The surface this binder covered on its target, a DUF424 domain-containing protein from Nitrososphaerota, was mostly β-strand, with a few helix and loop residues alongside. It offered methionine, leucine and aromatic side chains, mixed with charged and polar groups. All the structures and outcomes here were computed rather than measured, so any effect on binding is a prediction that may not hold.

Target sequence: MFSARSSVYDGNRMLNICDLRMLGSEVAEGELVMRISESCYGGQRVGEEEAAGLLEGSSIINMAGRECVELSIRLGIGSRDAVRHIDGVPFLLVFKA

Starting binder, 90 residues: MTLKEFLEILKKEVGVDFDVDELAEEFKELLSEDEEEGLKILKVVSKKDGKTYFVMVFKSEDDVRLGVASEDGKEILLIQLPFEDLELDN

Here is the predicted structure of the unmutated complex.
């Protein structure tokens, strides 16, 4: 299960998606702090099939958590070489432009 | 923390030589608006390697996020700061 928030900015569809279990978490490493906040990632609760459709339909994708990042890689949307881990939690930003 | 300081952290972490003062001015306009959410993306050429990158600011109700991606759409870094901790120069 994932939490997904989709918005459009100047014709760019942005998807903010995270593993549902990670929503509300905060992770930190050095000076880097990432809040997997309701305001950023809070949205529709979706399963894997629907999440895959959102990933394929979005031009900017902001991902937090192992399950959504791995899903994007399986779909060929995300790249493992580009995943950033903060306190063991993977984050991935994709620009399809 | 100031927006310029936040951008300097991003620059250090990604190793992309962009103009912090220029980006701060462009991003400050979005961040000063009344809207609770917003996105701005700027295309930059790094003096260090001559390559093109996208630098973005994303504003949500509680947070400001900065990100960098390479031109081919492969990402490099996303960092965030609670909006209440961000200082804007006017």

The binder met the target mainly through four strands. Its Ile41, Phe54, Met56 and Ala69 gathered around target Phe95, its fourth strand lay against target Leu32, Met34 and Arg35, and its Glu13 and Glu37 formed salt bridges with target Arg84 and Arg5, respectively. Each round mutated the best binder so far, which I call the reference, and was compared with it.

Round 1 combined A69S and G73I, and the score was about level with the start. In the binder's third strand, Ala69 had rested against target Phe95, which the serine only grazed. The isoleucine at loop position 73 added bulk but merely brushed target Phe95 and Lys96, so it apparently found little to cover. Neither mutation was kept.

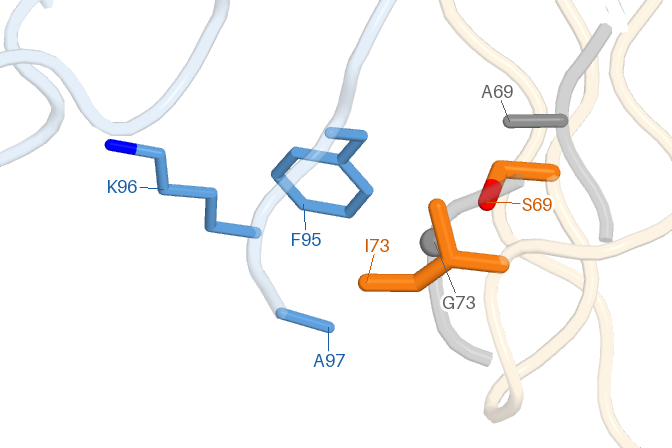
G73I and A69S near target Phe95, Lys96 and Ala97, with old side chains in gray, new ones in orange and target residues in blue. Only one of the repeated predictions is pictured each time, with dashes for its possible hydrogen bonds; a bond that most other predictions lack is treated as absent in the text.

Round 2 tried E13Q with G73F and was inferior by the score. Binder Glu13, in the first helix, had paired with target Arg84, and a neutral glutamine cannot supply that charge. A phenylalanine could also strain a loop built around glycine. Both explanations are tentative, because the variant could not be placed reliably on the target. The start remained the reference.

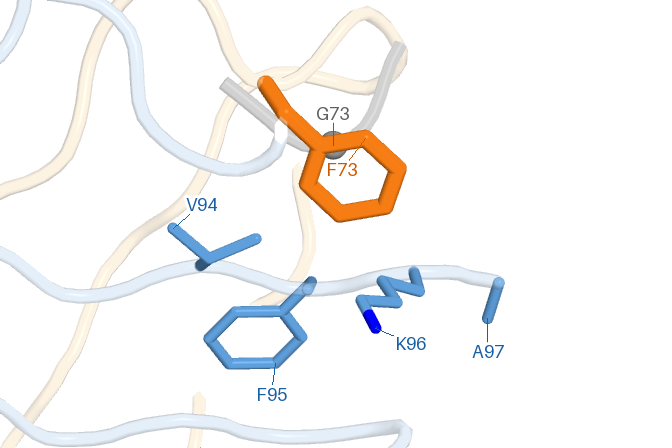
G73F, with the variant laid onto the earlier design's pose, near target Val94, Phe95, Lys96 and Ala97.

In round 3, E75K and I76S gave a design that was far superior by the score. Both positions lay in the binder's fourth strand. Ile76 had made no lasting contact, whereas Ser76 hydrogen-bonded to the backbone of target Ala82 and Leu93 and sat against Leu93. Next door, Glu75 had leaned on target Leu92 and Leu93, while Lys75 only skimmed target Ala82.

A small hydroxyl side chain can approach a backbone closely and satisfy polar groups that isoleucine cannot. That is a plausible source of the gain, although the two mutations were not tested separately. Both went into the new reference.

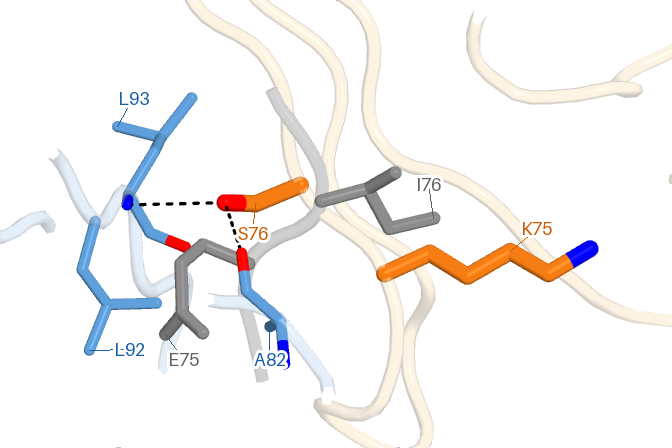
E75K and I76S, with the old binder laid onto the new pose, beside target Ala82, Leu92 and Leu93.

Round 4 paired D63I with K74L, and the result was inferior by the score. Binder Asp63, in the third strand, had hydrogen-bonded to target Ser37 and Ser39, and isoleucine exchanged those bonds for contact with target Cys40. The leucine at loop position 74 settled against target Asp81, offering nothing to its charge. Putting hydrocarbon beside polar groups may have hurt at either site, and both mutations were dropped.

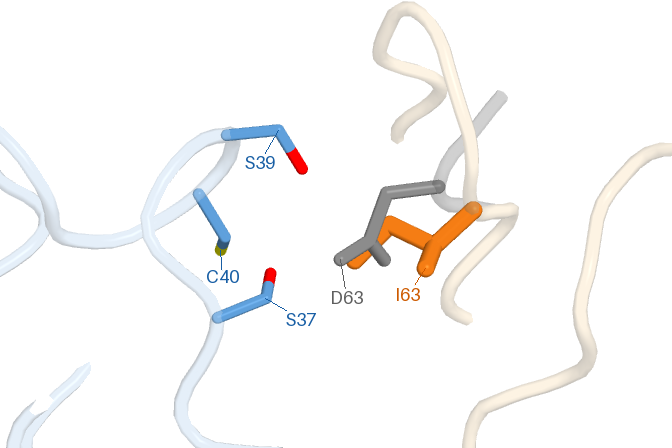
D63I beside target Ser37, Ser39 and Cys40.

Q80I, alone in round 5, proved inferior by the score. Binder Gln80, in the fourth strand, had hydrogen-bonded to the backbone of target Arg35. Isoleucine has no polar group for that job and touched target Cys40 instead. Farther away, binder Leu39 and Met56 lost contact with target Met14 and Leu93, respectively. The new packing probably did not repay the missing hydrogen bond, and the reference stood.

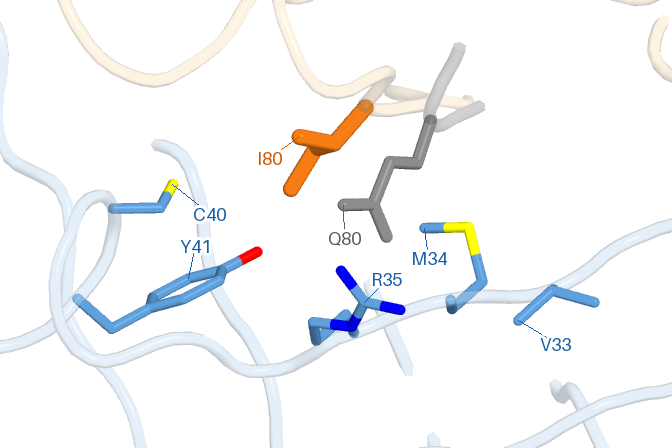
Q80I among target Val33, Met34, Arg35, Cys40 and Tyr41.

Round 6 tested Q80S, which was superior by the score. Serine preserved the hydrogen bond to the backbone of target Arg35 and nestled against target Met34, while its own backbone now bonded to that of target Val33. The likely lesson is that a short polar side chain let the two strands draw together. The binder's first helix also reached target Glu31, with Ile9 touching it and Lys12 forming a salt bridge, though binder Glu13 came close to the same negative charge. Q80S was carried forward.

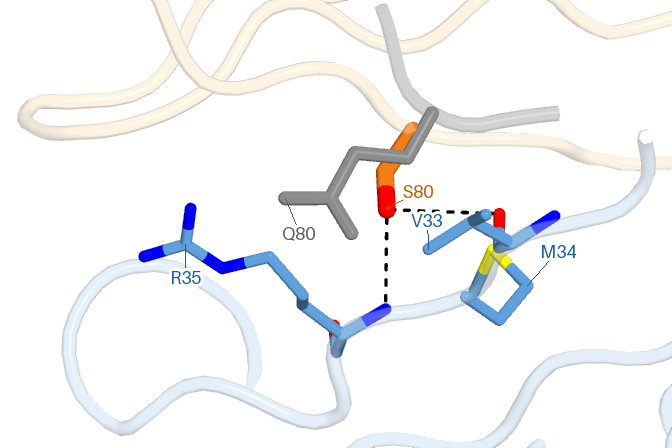
Q80S alongside target Val33, Met34 and Arg35.

With D63W in round 7, the design was far inferior by the score. In the current reference, binder Asp63 formed a salt bridge with target Arg35. Tryptophan still lay against that arginine but could not balance its charge, and binder Ser80 lost its hydrogen bond to the arginine's backbone. The large ring seems to have removed one polar interaction and disturbed another, so the aspartate stayed.

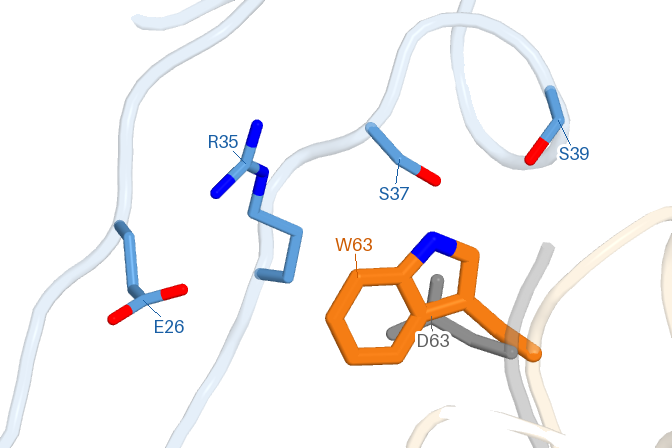
D63W with target Glu26, Arg35, Ser37 and Ser39.

Round 8 brought K12Y, E37S and V68S together and left the score essentially unchanged. Binder Tyr12 gave up the salt bridge to target Glu31, and the nearby like-charge approach of binder Glu13 disappeared too. At loop position 37, serine lost the salt bridge to target Arg5 but still hydrogen-bonded to target Tyr9. Binder position 68, in the third strand, hardly reached target Leu93 in either form. These salt bridges may have been worth little, or their loss may have been offset. Nothing was kept.

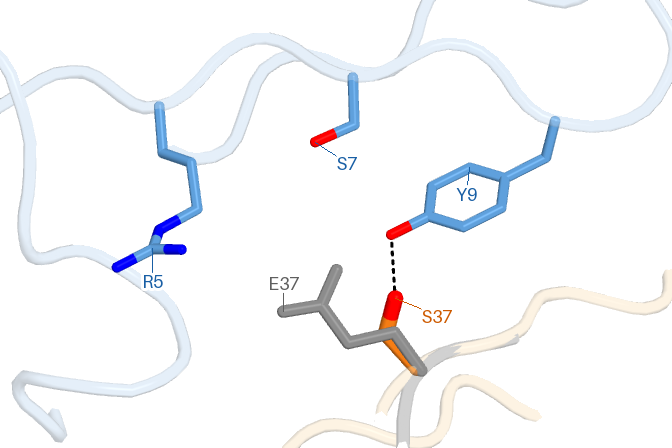
E37S near target Arg5, Ser7 and Tyr9.

Round 9 introduced D62E, S76M and I79F, a set that was far inferior by the score. Binder Met76 spread across target Ala82, Arg84, Leu92 and Leu93 but lacked the serine's hydrogen bonds to the target backbone. Binder Phe79 stayed on target Leu32, which binder Glu13 no longer touched, and the glutamate at loop position 62 engaged target Ser39. Losing the hydroxyl at 76 would fit round 3, although the larger ring at 79 could also have contributed. All three were discarded.

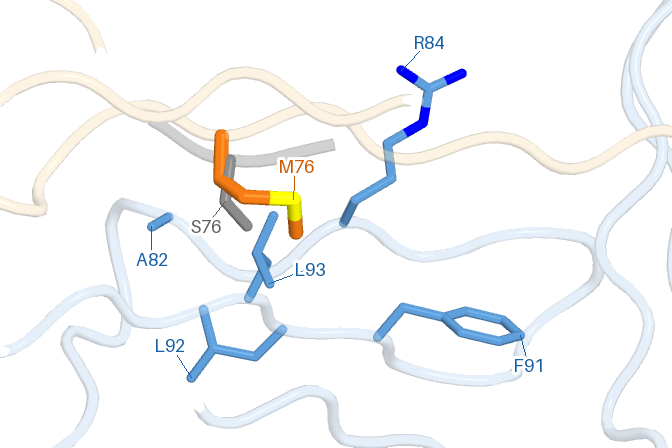
S76M among target Ala82, Arg84, Phe91, Leu92 and Leu93.

P82Q, in round 10, scored on a par with the reference. Proline and glutamine at this fourth-strand position both lay against target Arg35, suggesting that the contact did not depend on the proline ring. The binder retained Pro82.

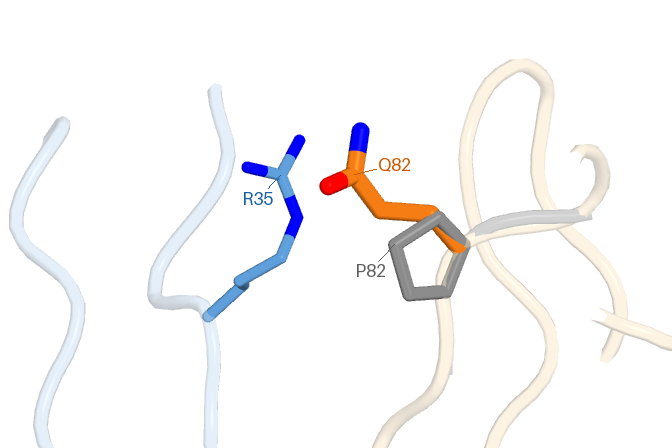
P82Q next to target Arg35.

Round 11 made three loop mutations, E37Q, E61D and K74R, with no appreciable change in the score. Binder Gln37 held the hydrogen bond to target Tyr9 without the salt bridge to target Arg5, again suggesting that this charge pair was dispensable. Binder Asp61 made firmer contact with target Ser39, and Arg74 rested on target Asp81 as the lysine had. The reference did not change.

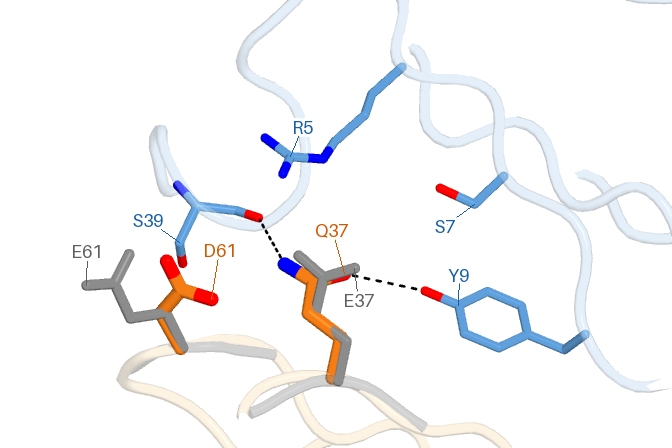
E37Q and E61D with target Arg5, Ser7, Tyr9 and Ser39.

In round 12, I41L, F54M and E61S were together neither superior nor inferior by the score. Leu41, in the binder's first strand, still touched target Ile60 and Phe95, and Met54, in the second, still covered Phe95. Binder position 61 stayed at the fringe of target Ser39. The patch around Phe95 appeared to accept hydrophobic side chains of different shapes, but these were not adopted.

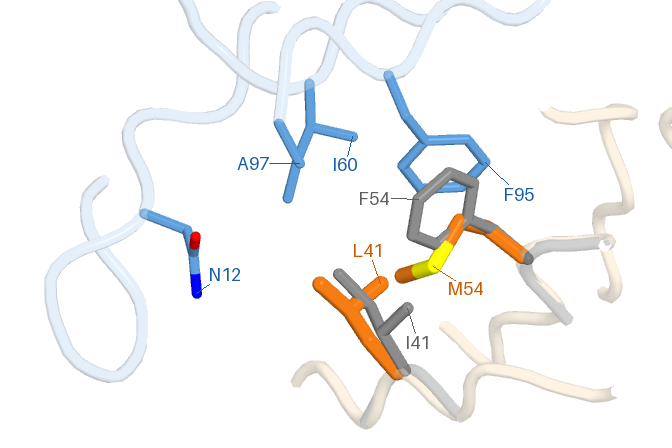
I41L and F54M around target Asn12, Ile60, Phe95 and Ala97.

Round 13 combined K74Y and I79V and came out inferior by the score. Binder position 74 still met target Asp81, and position 79 still met target Leu32, so the contacts do not explain the drop. Valine may have covered the leucine less fully, or the lysine's charge may have been useful near the aspartate. Both were set aside.

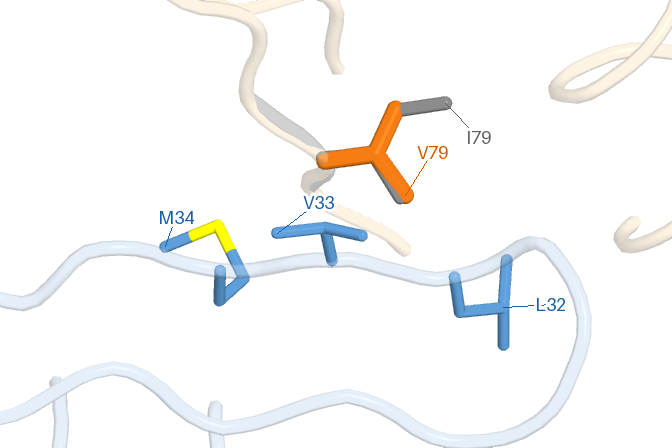
I79V beside target Leu32, Val33 and Met34.

Round 14 applied V14S, R65I and L81S, and the variant was superior by the score. In the binder's third strand, Arg65 had hydrogen-bonded to target Ser37 and the backbone of target Arg35, while isoleucine kept only the contact with target Cys40. Binder position 14, in the first helix, had no stable target contact before or after, and Ser81 in the fourth strand just reached target Arg35.

Elsewhere, binder Ser60 gained a hydrogen bond to target Ser39, and binder Met56 regained target Met14. Removing the long arginine may have let this region settle, but no single mutation can be credited. All three joined the reference.

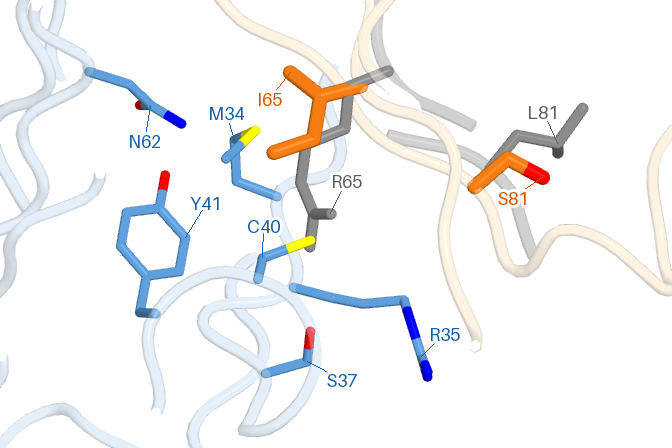
R65I and L81S near target Met34, Arg35, Ser37, Cys40, Tyr41 and Asn62.

Round 15 took A69S by itself and roughly tied with the reference by the score. The serine maintained contact with target Leu93 and Phe95 and added a hydrogen bond to the Leu93 backbone. That bond perhaps only repaid the cost of taking a hydroxyl out of water. The alanine stayed.

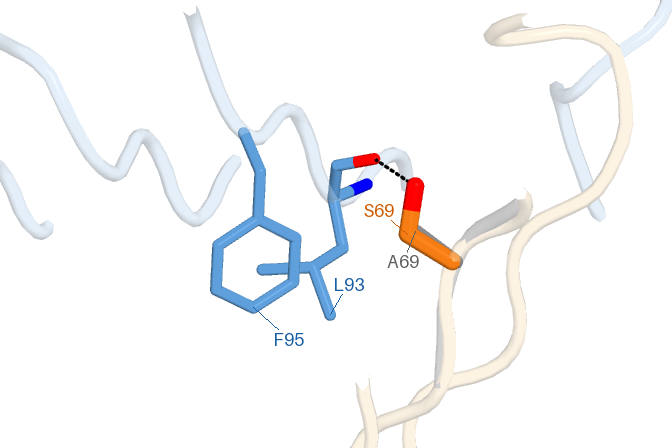
A69S against target Leu93 and Phe95.

In round 16, I65F made no real difference to the score. The ring extended beyond target Cys40 to Met34 and Tyr41, while binder Asp63 lost contact with Cys40 and binder Leu78 with target Asn62. The gains and losses may have cancelled, and the isoleucine was retained.

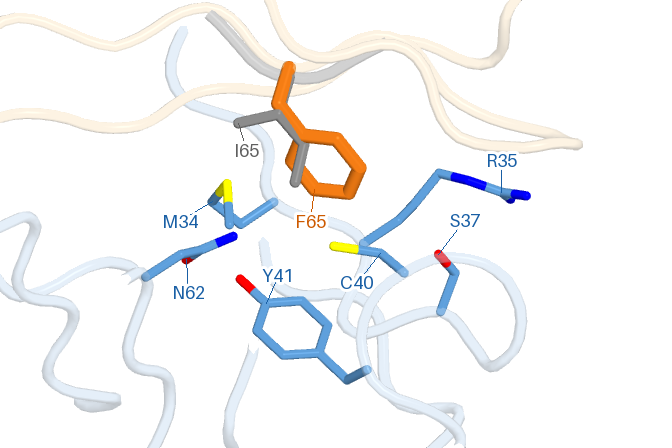
I65F among target Met34, Arg35, Ser37, Cys40, Tyr41 and Asn62.

The best design overall was the one from round 14, carrying V14S, R65I, E75K, I76S, Q80S and L81S. It was far superior to the start by the score, and its interface was predicted with confidence.

Final sequence: MTLKEFLEILKKESGVDFDVDELAEEFKELLSEDEEEGLKILKVVSKKDGKTYFVMVFKSEDDVILGVASEDGKKSLLISSPFEDLELDN

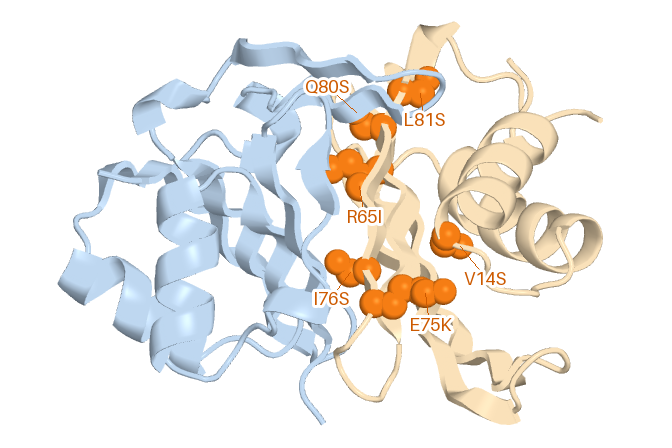
The whole final complex, with the target in pale blue, the binder in pale orange and side chains that differ from the start as orange spheres.

For this target, the predictions favored a binder whose fourth strand hydrogen-bonded to the target backbone. That meant small polar side chains at two places: binder Ser76 facing target Ala82 and Leu93, and binder Ser80 alongside target Val33 to Arg35. Between them, the binder's hydrophobic Leu77, Leu78 and Ile79 covered target Leu32 and Met34. The predictions also favored an aspartate at binder position 63, facing target Arg35, Ser37 and Ser39, and less certainly a glutamate at 13 opposite target Arg84.

Hydrophobic side chains at binder positions 41, 54 and 56 covered target Phe95, with some freedom of shape at the first two, and either isoleucine or phenylalanine suited position 65 over target Cys40. Binder position 37 tolerated neutral polar residues that still bonded to target Tyr9. The main thing the predictions argued against was a large hydrophobic side chain at binder position 63, 76 or 80, where packing did not appear to make up for lost polar bonds. On the weaker evidence of combined mutations, they also discouraged resizing binder Ile79 or removing the positive charge at 74.